Mutating a nanobody against a Chitinophaga NlpE domain protein

An aspartate near the end of the target chain sits at the binding site, where it pairs with an arginine of the starting nanobody. The target is an NlpE N-terminal domain-containing protein from Chitinophaga, possibly just one domain of it. All structures and changes in binding described here are computed predictions, not laboratory measurements.

Target sequence: MHMKPFSLLLIAGAALAVSCQQSGTTTDHTSDSTLTQGDTATTASTSPLATGLQCFTQVVGKDTAFLHLEAANDSISGQLEYHRYEKDSNKGDIKGSLQGNIITVQYHFMSEGMMSTRQEVFKLDGERLYAGLPASFDEQGAPVFEKDPANIKFDTTPFVKVPCP

Starting nanobody: QVQLVESGGGMVQPGGSLRLSCAASGFSISEFRMSWVRRAPGKGPEWVSTINPYDGAASYAESVEGRFTISRDNAKNTLYLQMNSLKPEDTALYYCAKFWFLASPNPRKYWGQGTQVTVSS

Folding the sequences together gives this model.
Amino acid sequence: MHMKPFSLLLIAGAALAVSCQQSGTTTDHTSDSTLTQGDTATTASTSPLATGLQCFTQVVGKDTAFLHLEAANDSISGQLEYHRYEKDSNKGDIKGSLQGNIITVQYHFMSEGMMSTRQEVFKLDGERLYAGLPASFDEQGAPVFEKDPANIKFDTTPFVKVPCP
Amino acid sequence: QVQLVESGGGMVQPGGSLRLSCAASGFSISEFRMSWVRRAPGKGPEWVSTINPYDGAASYAESVEGRFTISRDNAKNTLYLQMNSLKPEDTALYYCAKFWFLASPNPRKYWGQGTQVTVSS
């Protein structure tokens, strides 16, 4: 029911790709260094994360995680999987946004027959993502992150970019 | 069966030091993320420090960075927290935790019973 009308919006992707390609190369001059009167040079560094589907994996000891994310400008969606050695696995959807190099999402996952929701934070650094470490936990045990991203501490083991399956 | 037993807590004056220990059994701490978490009176749990498996890379909460050091002895299967320059706000029940909880619906499943640290003049 919900899937049919919105899944078919892939049509927009094809139409947009054609129009963007033809207009991008018709600019008469290379104004990369000559920023005349508020040139669009600021748009060149707007997104540190490529548009489209990207995949990342993290290995920490015997635990692994896999992240499928789709970026559209500042919107983030996708899937996140955690596979703990000989223990619980969980898998679910993420949805959120990118601000600067910080990705903030809500992770909705099924574990042991129960749906749960947790905030997750990632710092983008090149082709690597670093998971944010919580500052505290609420009464339900969910992570609570520092509000100012500059105060968030990050994992030292990256999620590294890999080909999507 | 996983079991974690914390020890080494006690009363200490501000500026003092303590070393906490966490004896682990039922698994090898070298293969998992191990963390310290603390709960101050009337507050929820607060993450303190994490040490990664194998390479021992460590991370610390802003409030303890530079004063606390997480370490482990794989031969004794024991996790440590060296706490220096202690402040009254470090007063808390300190827990050792297997698995950093981030994507777990029941994060306390893998915590020990805790050891009390009290910093008062």

Numbering is sequential along each chain, not an antibody scheme. At the start, the binder's CDR1 and CDR2 loops meet target V60 to K62 and D155 to T157, while CDR3 reaches target Y82, P134 and F137, among others. The binder's framework also hydrogen bonds to the backbone of a target strand.

Step 1 makes two CDR3 mutations, F to H at position 99 and F to Y at position 101. With these, the binder is predicted to hold the target less firmly. H99 turns a glancing contact with target D63 into a hydrogen bond. Y101 leaves target F137 for L133, P134 and a hydrogen bond to D155. The pose shifts as well, so neither mutation can be blamed alone, and the starting design remains the running best.

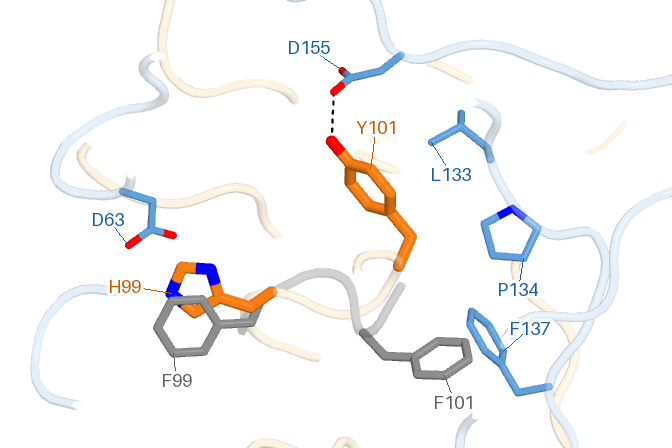
Positions 99 (F to H) and 101 (F to Y) near target D63 and D155, with the old binder overlaid on the new pose, old side chains gray, new ones orange and target residues blue. Here and below, any dashes link polar atoms that lie close in one sampled model; the description keeps to bonds found in a majority of the models.

Step 2 changes L to G at position 102 in CDR3. According to the structural model, this increases binding. The leucine only grazes target residues such as R118 and P134, and the glycine lies loosely near Y82, R84, N90 and R118. Elsewhere, binder R33 gains a hydrogen bond to target Q58, and binder A57 and F99 settle against target T156 and P134, respectively. Removing the side chain may let the loop seat more comfortably. This becomes the running best.

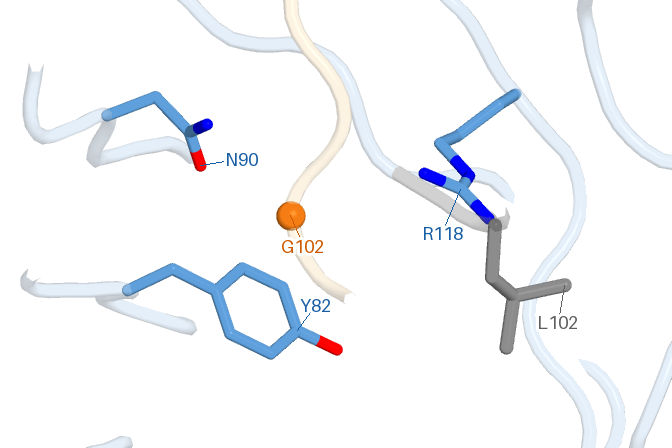
L to G at position 102 near target Y82, N90 and R118, with the old binder overlaid on the new pose.

Step 3 changes R to Q at position 33 in CDR1. In this variant, the predicted interaction is greatly weakened. The arginine rests on target V60, hydrogen bonds to Q58 and forms the salt bridge with D155. With glutamine, the binder cannot be placed reliably, so there are no new contacts to read. The design at this stage may depend on that charge pair, and R33 stays.

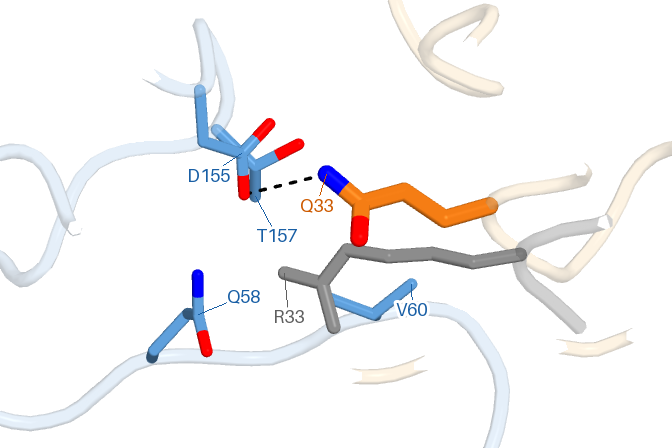
R to Q at position 33, with target Q58, V60 and D155.

Step 4 combines P to R at position 53 in CDR2 with K to E at position 98 in CDR3. Against the running best, its predicted binding is judged far worse. R53 keeps the proline's contact with target V60, adding a hydrogen bond to that residue's backbone and a salt bridge to D63. E98 pairs with target K87, which the lysine hardly reached. However, binder E31 loses its hold on target K62. New salt bridges need not repay the rearrangement around them, and both mutations are dropped.

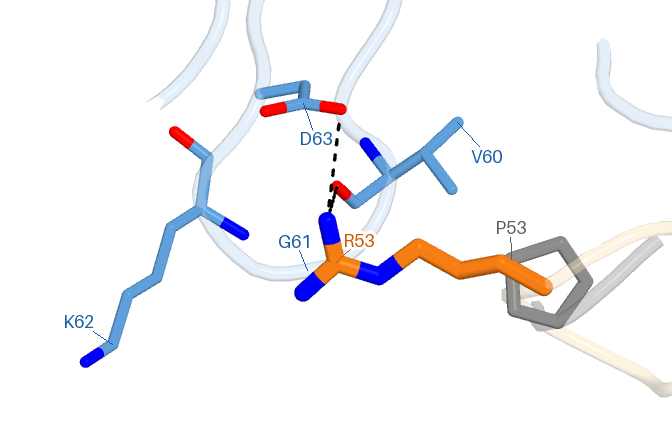
P to R at position 53, beside target V60 to D63.

Step 5 changes R to E at position 33. In the prediction, this appears to compromise binding severely, and again no trustworthy pose emerges. An acid replaces the positive partner of target D155, so repulsion is a reasonable inference. The arginine is kept.

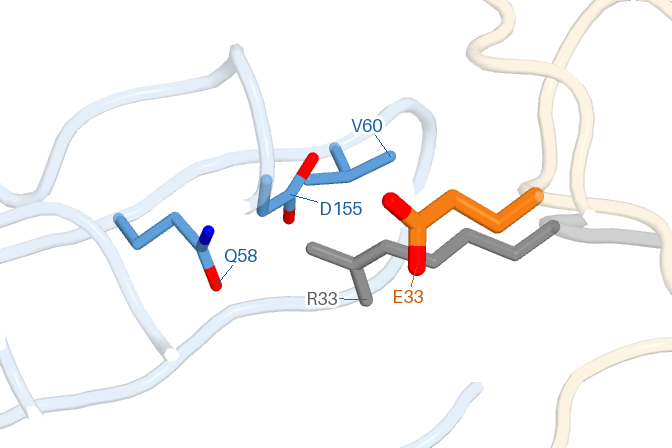
R to E at position 33, with target Q58, V60 and D155.

Step 6 changes P to Y at position 107 in CDR3, which appears to impair modelled binding. Tyrosine retains the proline's contact with target G141 and adds Q140, but binder W111 comes away from target F137. The compact, rigid proline may position the end of the loop better, and it stays.

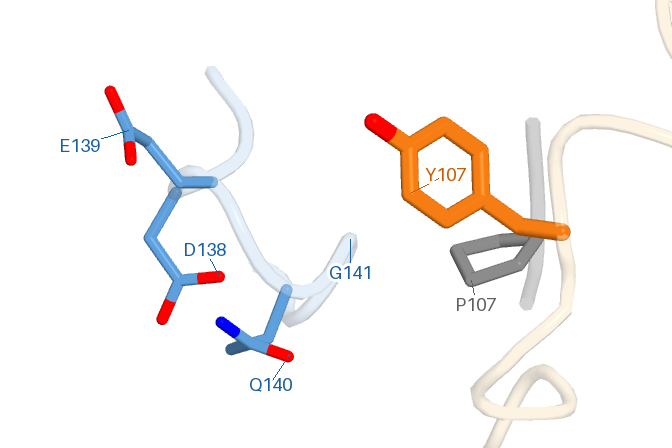
P to Y at position 107, near target Q140 and G141.

Step 7 makes two CDR3 mutations, W to N at position 100 and S to P at position 104. With both, the binder is expected to hold the target more firmly. The tryptophan lies against target D63, Y82 and R84, whereas the asparagine keeps only R84. P104 rests on target E112, replacing the serine's faint contacts with R84 and S111. Binder F101 gains target A131 and binder D55 bonds to target T156, although binder E31 loses target K62. Less bulk or a stiffer loop could explain the gain, but the two cannot be separated. Both mutations enter the running best.

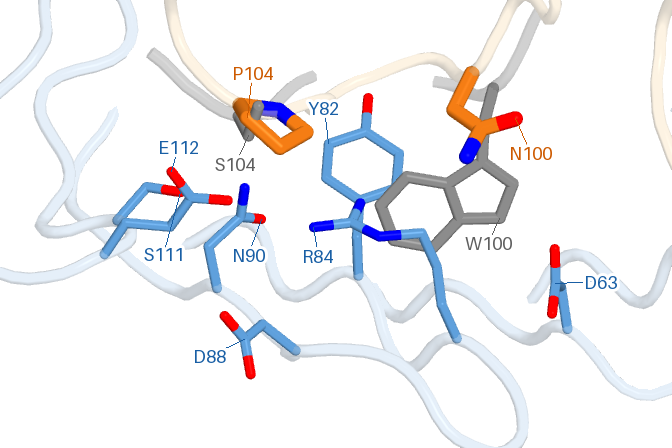
W to N at position 100 and S to P at position 104, with target Y82, R84 and E112.

Step 8 changes P to S at position 53. According to the model, this sharply decreases binding. Proline sits against target V60, while serine finds no stable partner. The hydrogen bonds from binder R33 to target Q58 and from binder G102 to target N90 also disappear. Proline probably supplies both a small nonpolar surface and a useful CDR2 shape, and it is retained.

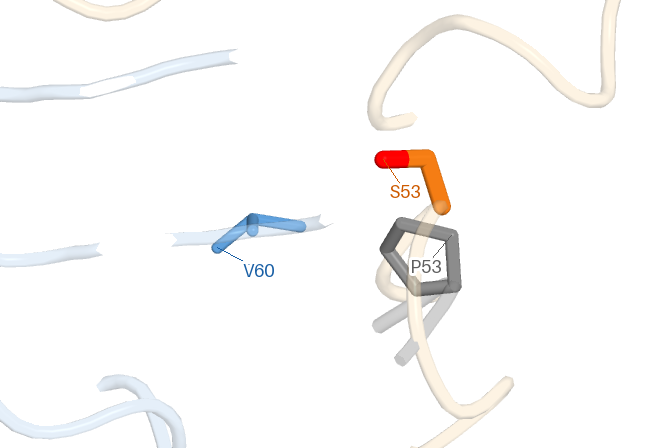
P to S at position 53, beside target V60.

Step 9 pairs N to S at position 52 in CDR2 with G to K at position 102. In this variant, the computed interaction is much weaker. N52 hydrogen bonds to target D155 and T157, whereas serine bonds only to T156. The glycine backbone bonds to target R84 and N90, but lysine merely brushes R84 and R118, and the pose moves. A long, positive side chain seems ill suited to those arginines, though either mutation could be responsible. Neither is kept.

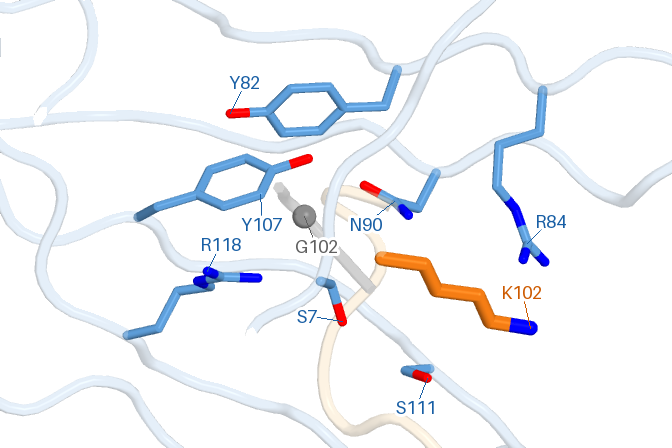
G to K at position 102, among target R84, N90 and R118.

Step 10 changes F to R at position 101. Compared with the running best, its modelled binding is worse. The phenylalanine nestles among target Y82, A131, L133 and D155. Arginine keeps A131, bonds to the G132 backbone and forms a salt bridge with D155, but gives up Y82 and L133. Binder R33, N52 and D55 each lose a hydrogen bond too. This partly nonpolar pocket seems to suit the ring better, and F101 remains.

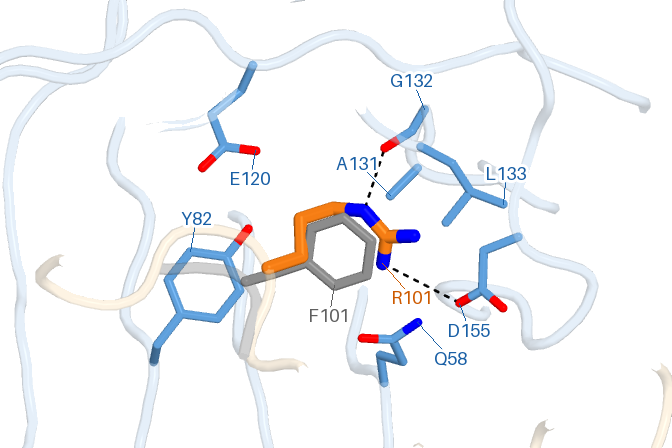
F to R at position 101, with target Y82, A131, G132, L133 and D155.

Step 11 combines Y to F at position 54 in CDR2 with F to Y at position 99. Together they appear to compromise predicted binding badly. Position 54 makes only slight contact with either ring. F99 lies against target P134 and F137, whereas Y99 has no lasting contact. The added hydroxyl may fit poorly on that nonpolar patch, though this pair does not isolate it. Both mutations are discarded.

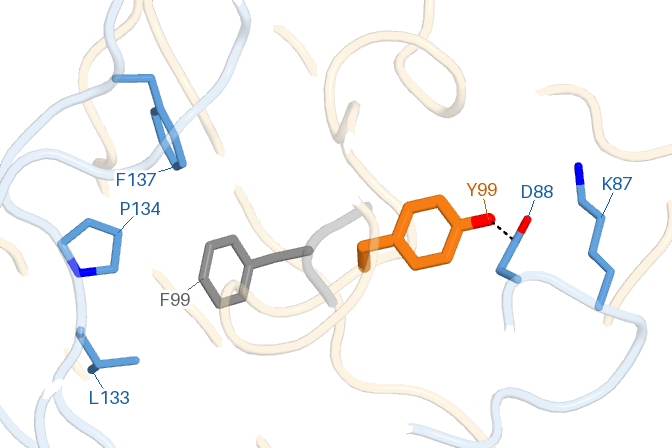
F to Y at position 99, with target L133, P134 and F137.

Step 12 changes F to D at position 101, which appears to impair computed binding heavily. Aspartate still touches target Y82 and adds a backbone hydrogen bond with it, but loses A131, L133 and D155. It probably leaves the pocket underfilled while bringing negative charge near target D155. The running best is unchanged.

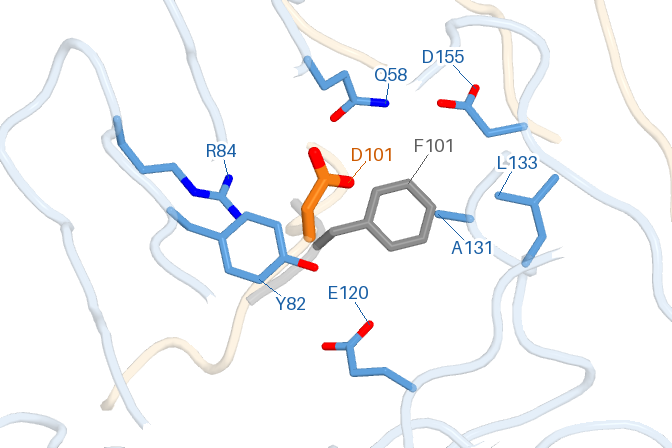
F to D at position 101, with target Y82, A131, L133 and D155.

Step 13 changes Y to N at position 110 in CDR3. With it, the binder is predicted to grip the target less firmly. Tyrosine only skims target E112, and asparagine makes no consistent contact, so the contacts do not explain the loss. Y110 stays.

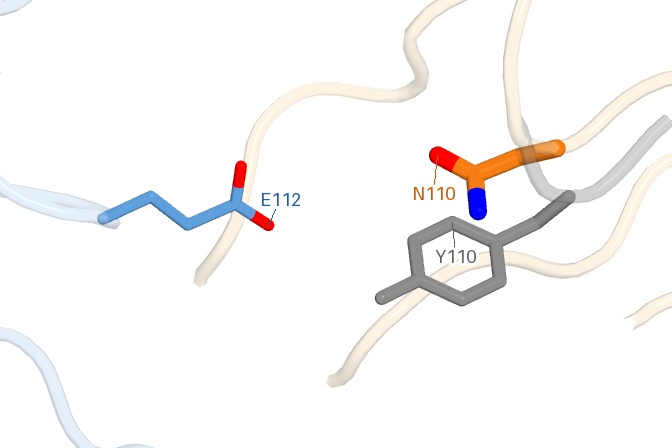
Y to N at position 110, near target E112.

Step 14 changes Y to N at position 54. The structural model indicates that this increases binding. Tyrosine scarcely reaches target T157, whereas asparagine hydrogen bonds to T157 and to the backbone of V59 and G61. Its short amide can both donate and accept hydrogen bonds, which likely lets it link these two stretches of the target. Binder E31 returns to target K62 and binder Y110 bonds to target D88, while binder D55 releases target T156. N54 joins the running best.

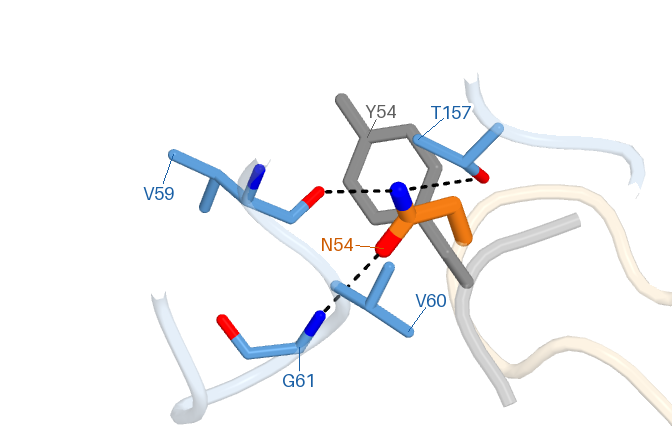
Y to N at position 54, with target V59, G61 and T157.

Step 15 changes E to D at position 31 in CDR1. In this variant, the predicted interaction is preserved. Both acids touch target K62 and bond to it backbone to backbone, and aspartate adds a salt bridge. That extra pairing brings no clear benefit, perhaps because water competes for the charges. E31 is kept.

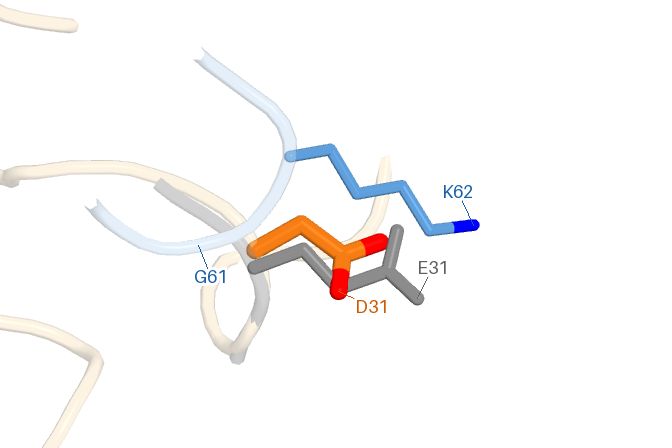
E to D at position 31, beside target G61 and K62.

Step 16 tries R to Q at position 33 again, now on the current running best. Its predicted binding is judged about equivalent. Glutamine stays on target V60, loses Q58 and replaces the D155 salt bridge with a hydrogen bond. The same mutation is very costly in step 3, so the intervening changes at positions 54, 100 and 104 seem to have reduced reliance on the charge pair. A mutation's effect depends on its background. With no gain, R33 stays.

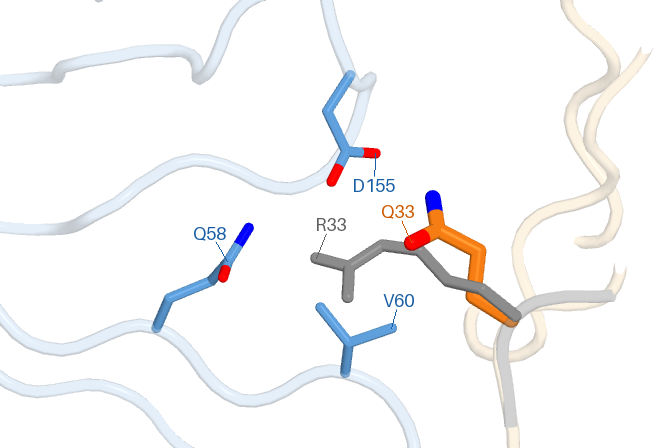
R to Q at position 33, with target Q58, V60 and D155.

Step 17 changes S to T at position 28 in CDR1. In the prediction, this appears to be neutral. Neither residue makes sustained contact with the target, which fits the result, and S28 is retained.

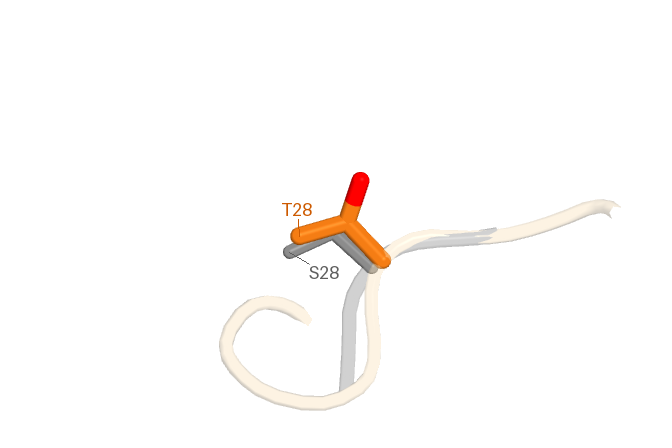
S to T at position 28, with no target residue close enough to draw.

The overall best design comes from step 14, and its predicted binding is far better than that of the start, with a confidently modelled interface. It carries Y to N at position 54, W to N at position 100, L to G at position 102 and S to P at position 104.

Final nanobody: QVQLVESGGGMVQPGGSLRLSCAASGFSISEFRMSWVRRAPGKGPEWVSTINPNDGAASYAESVEGRFTISRDNAKNTLYLQMNSLKPEDTALYYCAKFNFGAPPNPRKYWGQGTQVTVSS

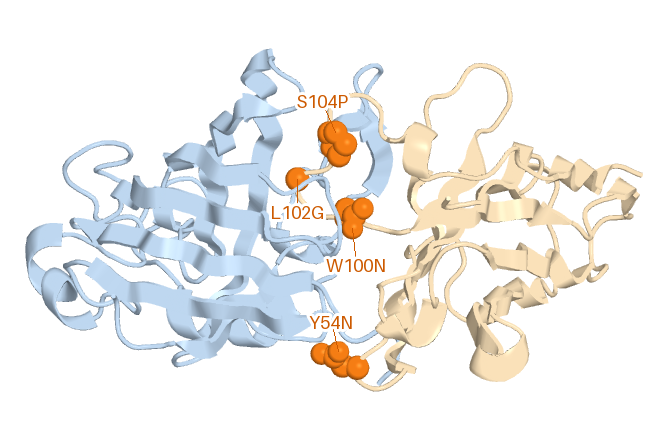
The final complex, with the target pale blue, the binder pale orange and side chains that differ from the start as orange spheres.

Against this target, the predictions favor a CDR3 with phenylalanine at binder position 101, among target Y82, A131 and L133, and probably another at 99, on target P134 and F137. Beside these rings they favor glycine at 102, whose backbone bonds to target N90, and the combination of N100 and P104. Binder P107 and Y110 are also worth keeping.

In CDR2, they favor asparagines at 52 and 54 to bond with target D155 to T157 and the backbone around V60, with proline at 53 resting on V60 itself. Binder position 33 should offer target D155 a partner: arginine is the safer choice, and glutamine is tolerated only in the improved background. The framework contacts persist but are untested, with binder P45 and W47 along target F137 and A135, and binder E62 and E65 paired with target K153.

The predictions argue against an acid at binder position 33, serine at 53, either charge at 101 and bulk at 102. They also discourage trading a well-fitted nonpolar contact for an extra salt bridge or hydrogen bond.